Substitutions in a nanobody designed against a DUF503 protein

The target was a DUF503 domain-containing protein from a Poribacteria bacterium.

Target sequence: MGPLPTVAYFHKGCGCESHPQLTDTFMHIGVCKIRLRIPESHSLKAKRRVVKSLIARLKNRFNIAIAEVEALEAHQFAILAAVSVSNDAVHLNKIISHLITFVETNVEAELVDYETEFFF

Starting nanobody, numbered sequentially rather than by an antibody scheme: QVQLQESGGGLVQPGGSLRLSCAASGSISSNNLMGWYRQVPGKERELVATINSRGRTNFADSARGRFTISRGNAKNTVYLQMNNLKPEDTAVYYCWSLNGYYDPDATWGQGTQVTVSS

The predicted pose of the binder on its target:
């Protein structure tokens, strides 16, 4: 995910040295990519049922946007991406940490790995 | 608990360079997110740069193109290389770490002063 556009006035040659920054410390975007294995899934339909159920439960518990983003045709793997926004990176980590804990307790999908990235 | 120790701050002339180091000890998650904040007295801390467990990096607009962030060989040390320093980079720089082992609180270092004299 690339950086957000910055809207600012540029006053070359006017002596104005500073510019407003709309993406400064007020907005942090947290992205978590989650890699799952679904060992009991033996069809794409079975995998999609597990993924849809997990996504619904995650959206119910957390203020996030989430979707399956890779491995869409794999019968036993899914890659999800979850996104949240906050004015505080510590708060984003709390959301992501609790989300990962919830995923780890899921009996139908095994957490293989995850990766977090903050944009600011 | 994770503990962070910064080093490398100091006084430098405009246009100069400094390299900050942050050594993490204790229970470091393999999925950690590490980075640097800076704080000018009387202002909120602002995020400067992050590096995740896979080496992906992100920078504030004010740092992009001038600063780089990297991990050491053991991945529990993070470096901030600051080039073409400007007086507005003067601040206390704090290392921080977000641990993924169900500990939602960030860990902060003690801070190291960077002063860019005009």
């Amino acid at each position: 995910m690339g950086p957000l556009p910055t809207v600012a006035y540029f006053h070359k040659g006017c002596g104005c040295e500073s510019h407003p920054q709309l993406t400064d410390t007020f907005m942090h975007i947290g992205v978590c990519k989650i890699r799952l294995r679904i060992p009991e899934s033996h069809s794409l339909k079975a995998k999609r049922r597990v993924v849809k159920s997990l996504i619904a439960r995650l959206k119910n518990r957390f203020n996030i946007a989430i979707a399956e983003v890779e491995a869409l045709e794999a019968h036993q793997f899914a890659i999800l991406a979850a996104v949240s926004v906050s004015n505080d990176a510590v708060h984003l980590n709390k959301i992501i940490s609790h989300l990962i804990t919830f995923v780890e307790t899921n009996v139908e999908a095994e957490l293989v790995d995850y990766e977090t990235e903050f944009f600011f | 608990q994770v503990q962070l120790q910064e080093s490398g701050g100091g006084l430098v002339q405009p246009g100069g360079s400094l390299r900050l180091s942050c050594a993490a000890s204790g229970s470091i998650s393999s999925n950690n997110l590490m980075g640097w904040y800076r704080q000018v007295p009387g202002k909120e801390r602002e995020l400067v740069a992050t590096i995740n467990s896979r080496g992906r990096t992100n920078f504030a607009d004010s740092a992009r193109g001038r600063f780089t962030i990297s991990r050491g060989n053991a991945k529990n040390t993070v470096y901030l290389q600051m080039n073409n320093l400007k007086p507005e980079d003067t601040a206390v720089y704090y290392c921080w770490s977000l641990n993924g082992y169900y500990d939602p609180d960030a860990t902060w270092g003690q801070g190291t002063q960077v002063t860019v004299s005009s």

All structures and binding effects described here were predicted by computer, and none was measured.

The first round made the substitutions Asn31His+Leu98Ile, and predicted affinity was essentially unchanged. In CDR1, His31 kept the asparagine's hydrogen bond to the target's Asp113 and its packing on Tyr114. It lost the bond to the Tyr114 backbone, but the binder's Tyr101 formed one. In CDR3, Ile98 lay against the target's Asn93 and Phe118 as leucine had, suggesting that either aliphatic side chain could serve. The starting design remained the running best.

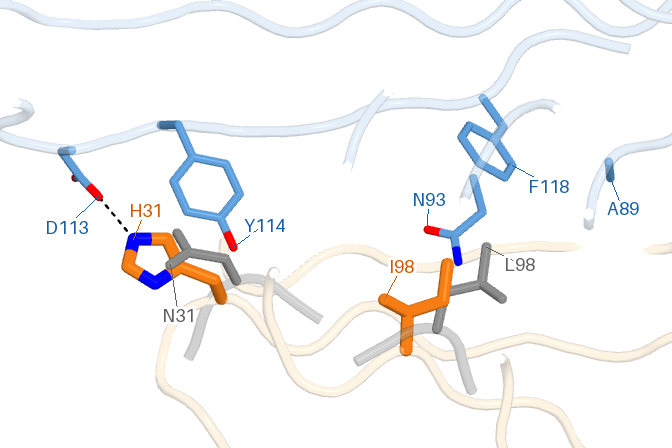
Asn31His+Leu98Ile near the target's Asn93, Asp113, Tyr114 and Phe118, with old side chains in gray, new ones in orange and target residues in blue. Here and below, any dashes link polar atoms that lie close in one sampled model; only those that persist from model to model count as bonds in the text.

Round 2 introduced Arg54Tyr+Asp103Arg, which lowered predicted affinity sharply. Arg54 in CDR2 had formed salt bridges with the target's Asp113 and Glu115, whereas Asp103 in CDR3 had only grazed Asn93 and Ser97. The variant could not be placed reliably on the target. Removing a positive charge from an acidic patch was a plausible cause, although the charge reversal at 103 may also have contributed.

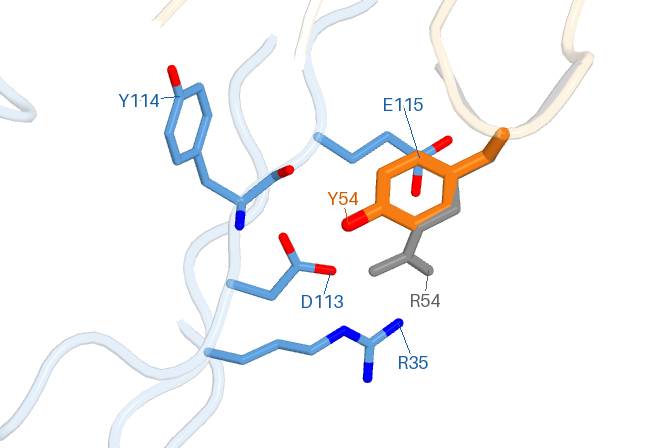
Arg54Tyr laid onto the earlier pose, near the target's Arg35, Asp113, Tyr114 and Glu115.

With Arg54Phe+Asn99His+Pro104Lys in round 3, predicted affinity was far lower, and no dependable complex emerged. Phenylalanine could not replace the salt bridges of Arg54. In CDR3, Asn99 had made no consistent contact, but Pro104 had packed on the target's Lys94, so a lysine there might have met repulsion. These effects could not be separated, and the starting design stayed.

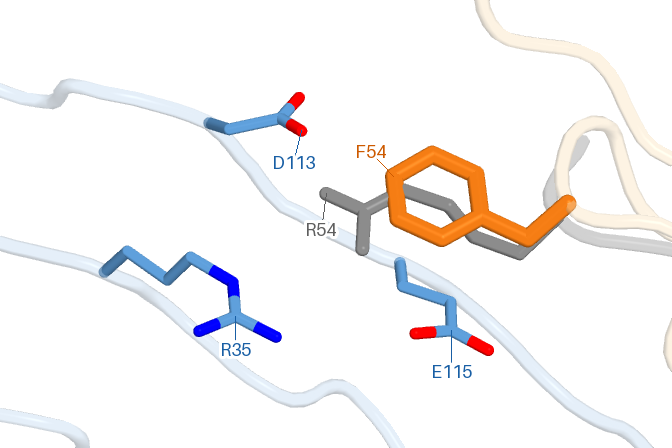
Arg54Phe laid onto the earlier pose, near the target's Arg35, Asp113 and Glu115.

Leu33Thr+Asn99Ser, in round 4, gave higher predicted affinity. Leu33 in CDR1 had simply packed on the target's Phe118. Threonine kept that contact and added hydrogen bonds to the side chain and backbone of Thr116, on the same target strand, while Ser99 only brushed Ser97. The binder's Asn31 lost its hydrogen bonds, and Asp105 its salt bridge. A small hydroxyl-bearing residue seemed to suit the partly polar strand, though neither substitution was tested alone. The pair became part of the running best.

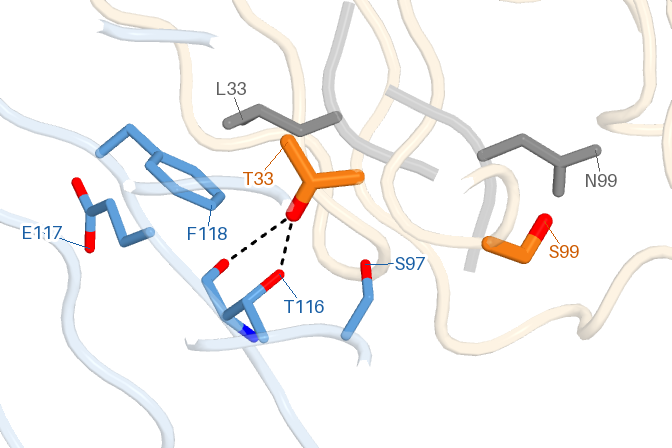
Leu33Thr+Asn99Ser near the target's Ser97, Thr116, Glu117 and Phe118.

Round 5 tested Thr33Phe+Ser99Asn, and predicted affinity fell steeply. The binding geometry became uncertain. Since the starting design had tolerated Asn99, the likelier cause was Phe33, which could not hydrogen-bond to the target's Thr116 and may have been too bulky for a space that had accepted leucine and threonine. The pair was discarded.

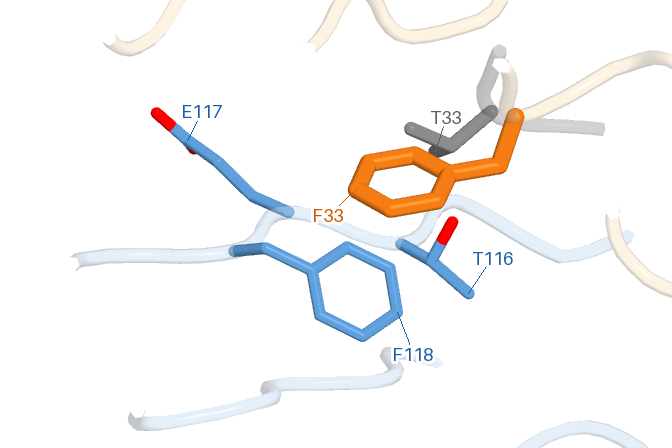
Thr33Phe laid onto the earlier pose, near the target's Thr116, Glu117 and Phe118.

Leu98Gly alone made predicted affinity much lower in round 6. The leucine had spanned Ile96 and Ser97 on the target's helix and Thr116 and Phe118 on its strand. Without it, no credible binding mode was found. Glycine probably left this largely nonpolar surface uncovered and loosened CDR3, whereas isoleucine had earlier preserved the packing. Leu98 stayed.

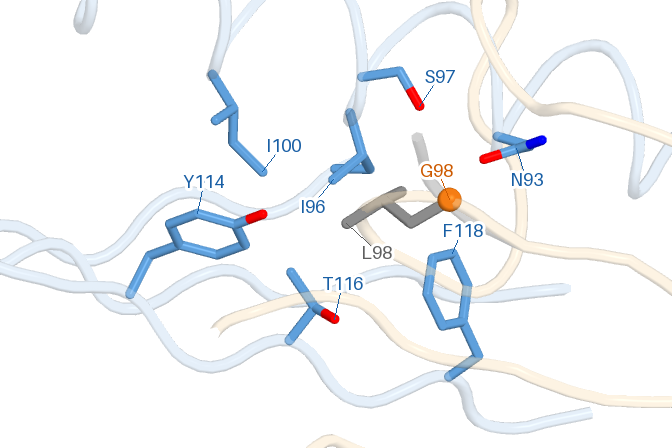
Leu98Gly laid onto the earlier pose, with target residues including Ile96, Ser97, Thr116 and Phe118.

In round 7, Thr50Val lowered predicted affinity. Valine, nearly the same shape as threonine, still packed on the target's terminal Phe120. Elsewhere, the binder's Asn58 lost its hydrogen bond to Glu117, and the packing around the target's helix changed. The threonine hydroxyl may have helped to organize CDR2, but the direct contacts did not explain the loss. Thr50 was retained.

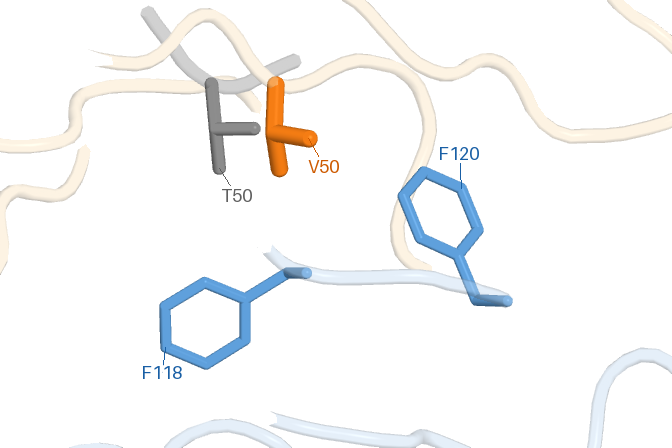
Thr50Val beside the target's Phe118 and Phe120.

Predicted affinity was far lower after Asn52Tyr in round 8. This CDR2 asparagine had hydrogen-bonded to the target's Glu115 and to the backbone of Thr116, and the tyrosine variant had no well-defined position on the target. A short amide can satisfy the exposed groups of a strand at close range, a fit that a large ring probably could not reproduce. Asn52 was kept.

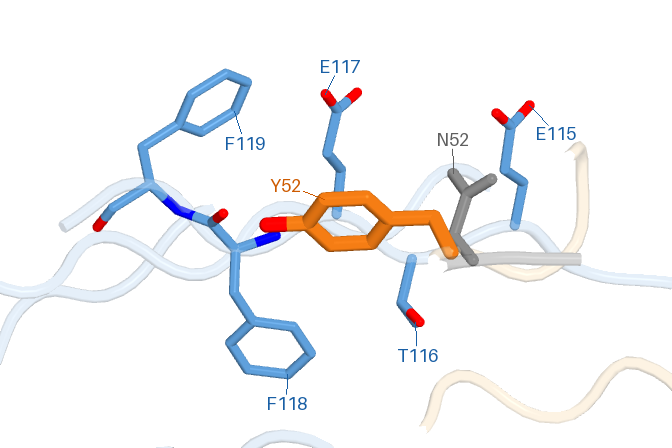
Asn52Tyr laid onto the earlier pose, along the target's Glu115 to Phe119.

Round 9 combined Ser53Lys+Asn58Phe+Phe59Leu, all in CDR2, and brought a large drop in predicted affinity. Ser53 and Phe59 had been marginal to the interface. Asn58, however, had hydrogen-bonded to the target's Glu117 and the Phe118 backbone while packing on Phe118, Phe119 and Phe120. With no reliable complex to inspect, the loss of its amide was the leading explanation, though an unproven one. None of the three was carried forward.

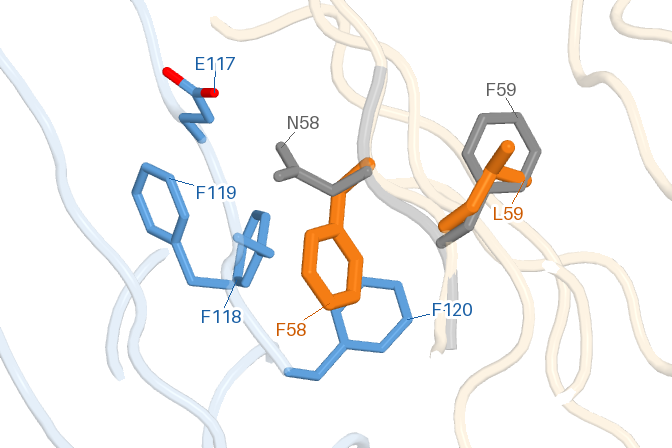
Asn58Phe+Phe59Leu laid onto the earlier pose, along the target's Glu117 to Phe120.

Arg54Lys, in round 10, left predicted affinity about level. Lysine packed on the target's Glu115 without keeping arginine's salt bridge, while the binder's Asp105 regained its salt bridge to Lys94. That particular bridge from position 54 thus appeared dispensable. Alongside the aromatic variants, the result suggested a preference for a flexible, positive side chain. The running best kept Arg54.

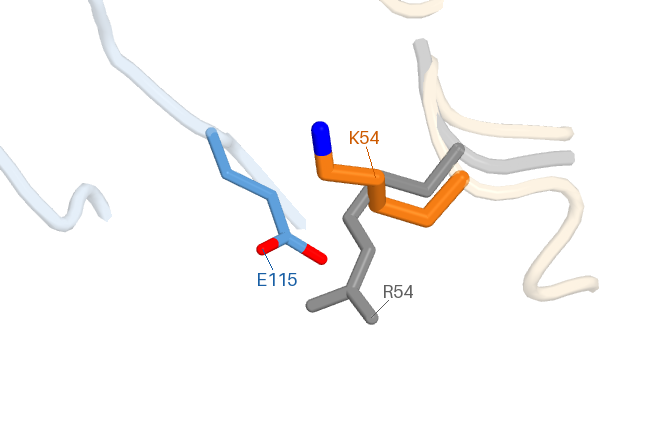
Arg54Lys beside the target's Glu115.

Round 11 made Tyr101Phe in CDR3, and predicted affinity rose. The tyrosine had packed on the target's Thr101, which phenylalanine scarcely reached. The new contacts came from the nanobody framework: Tyr37 met the target's Val90, Glu44 met Phe26, and Arg45 formed a backbone-to-backbone hydrogen bond with Ala89. Removing the hydroxyl may have let the binder settle differently, since the local contact did not account for the gain. Phe101 joined the running best.

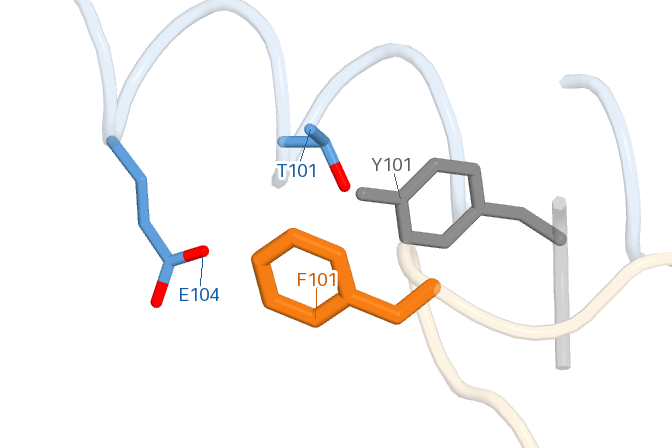
Tyr101Phe near the target's Thr101 and Glu104, with the old binder laid onto the new pose.

Asn31Ile followed in round 12 and gave lower predicted affinity. Asparagine had rested on the target's Tyr114, but isoleucine found no lasting partner. The binder shifted, gaining salt bridges from Arg54 and Arg56 but losing the hydrogen bonds from Asn32 to Tyr114 and from Thr33 to Thr116. Given the earlier tolerance of histidine, a flat polar group seemed to suit this spot better than a branched hydrocarbon. Asn31 remained.

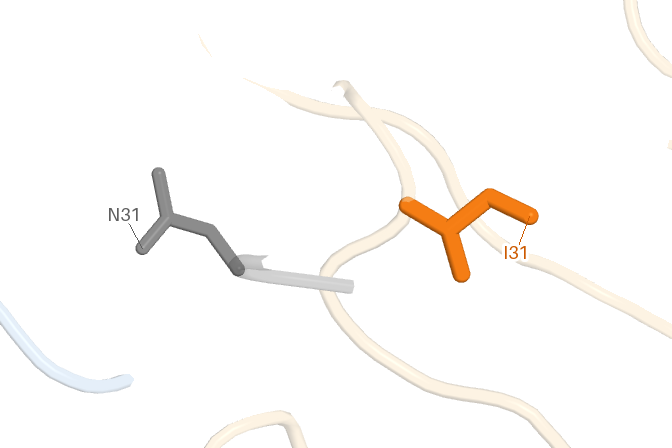
Asn31Ile with the old binder laid onto the new pose and no target residue close enough to be drawn.

In round 13, Gly100Arg in CDR3 lowered predicted affinity. Glycine had made no stable contact, whereas arginine packed on the target's Ile100 and formed a salt bridge with Glu104. At the other end of that helix, however, the binder's Tyr37 and Arg45 lost hold of Ala89, and Trp108 left Asn93. The loop may have accommodated arginine only at the expense of these contacts. The running best was unchanged.

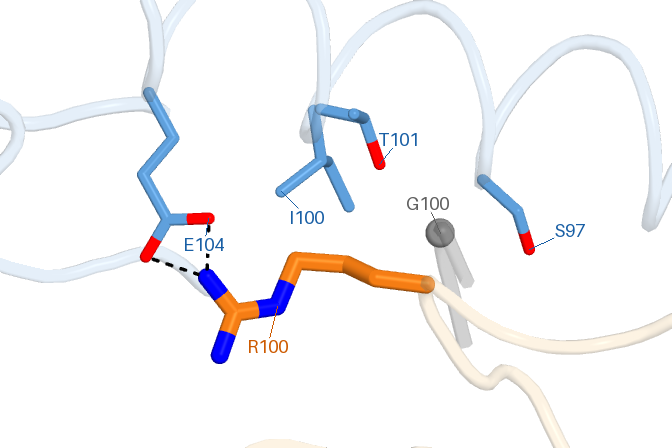
Gly100Arg near the target's Ser97, Ile100, Thr101 and Glu104.

Round 14 brought together Trp96Phe+Gly100Arg+Pro104Gly in CDR3, and predicted affinity was higher. The binder shifted, and Arg100 now packed on the target's Ser97, Ile100 and Tyr114, hydrogen-bonded to Thr101 and paired with Glu104. Gly104 formed a backbone hydrogen bond to Asn93, where proline had only skimmed Lys94. Phe96 gave up tryptophan's contacts with Ala89, Asn93 and Phe118, and Thr33 lost its bonds to Thr116. Because arginine alone had been unfavorable, a smaller residue at 96, a more flexible one at 104, or both probably allowed the loop to seat it. All three entered the running best.

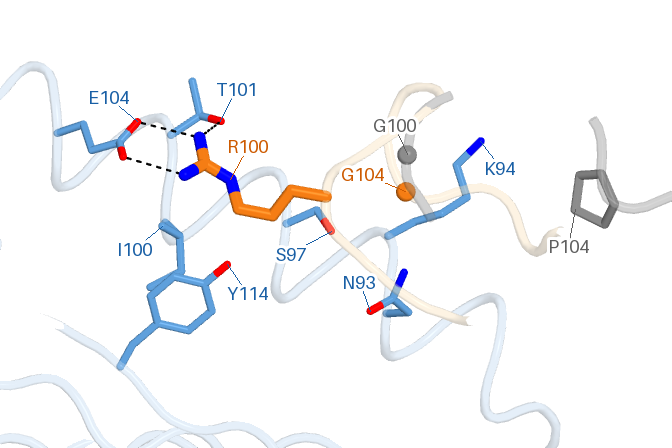
Gly100Arg+Pro104Gly near the target's Asn93, Ser97, Ile100, Thr101, Glu104 and Tyr114, with the old binder laid onto the new pose.

Much lower predicted affinity followed Asn52Gln+Leu98Ser in round 15, and the modelled complex was unreliable. Glutamine's extra length may have spoiled the hydrogen bonds to the target's Glu115 and Thr116. Small, polar serine was unlikely to replace leucine's packing on Ala89, Val90, Asn93 and Phe118. Both positions had proved sensitive on their own, so either substitution could have been responsible. The pair was dropped.

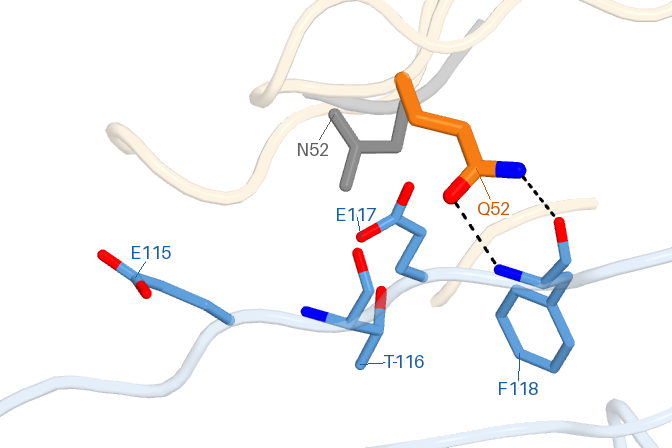
Asn52Gln beside the target's Glu115, Thr116, Glu117 and Phe118.

Round 16 introduced Arg56Pro+Ser99Pro+Ala106Ile, and predicted affinity dropped greatly. Arg56 in CDR2 had formed a salt bridge with the target's Glu115. In CDR3, the Ser99 backbone had hydrogen-bonded to Asn93 and Ser97, and Ala106 had sat against Val90. No trustworthy arrangement was obtained. Proline restricts a loop and lacks a backbone NH, and isoleucine may have crowded the helix, but no single cause could be assigned. The running best stood.

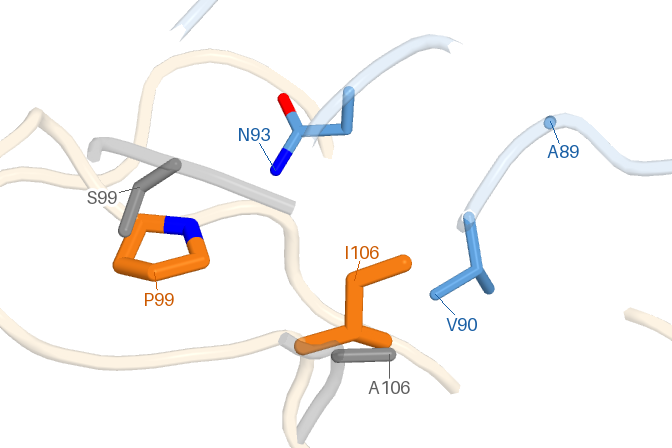
Ala106Ile+Ser99Pro laid onto the earlier pose, near the target's Ala89, Val90 and Asn93.

The best design overall was that of round 14, carrying Leu33Thr+Trp96Phe+Asn99Ser+Gly100Arg+Tyr101Phe+Pro104Gly. Its interface was modelled with confidence, and its predicted affinity was far higher than at the start.

Final sequence: QVQLQESGGGLVQPGGSLRLSCAASGSISSNNTMGWYRQVPGKERELVATINSRGRTNFADSARGRFTISRGNAKNTVYLQMNNLKPEDTAVYYCFSLSRFYDGDATWGQGTQVTVSS

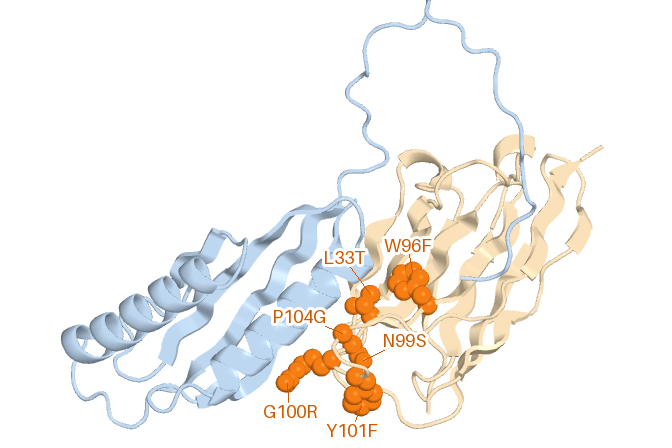
The whole final complex, with the target in pale blue, the binder in pale orange and side chains that differ from the start as orange spheres.

The predictions favored a binder that held both the target's terminal strand and the neighboring helix. Along the strand, they favored short amides at binder positions 52 and 58 for hydrogen bonding, positive side chains at 54 and 56 near Glu115, a flat polar residue at 31 against Tyr114, and threonines at 33 and 50 against Phe118 and Phe120. Between strand and helix, position 98 called for a substantial aliphatic side chain. On the helix side, phenylalanine was preferred to tyrosine at 101, and Ser99 and Gly104 supplied backbone hydrogen bonds. Arginine at 100, reaching the target's Glu104, was favored only in company with Phe96 and Gly104.

The predictions argued against a large ring at 52, glycine at 98, isoleucine at 31 and valine at 50. Less certainly, because they were tested only in combinations, they also disfavored aromatics at 33, 54 and 58, glutamine at 52, serine at 98 and prolines at 56 and 99.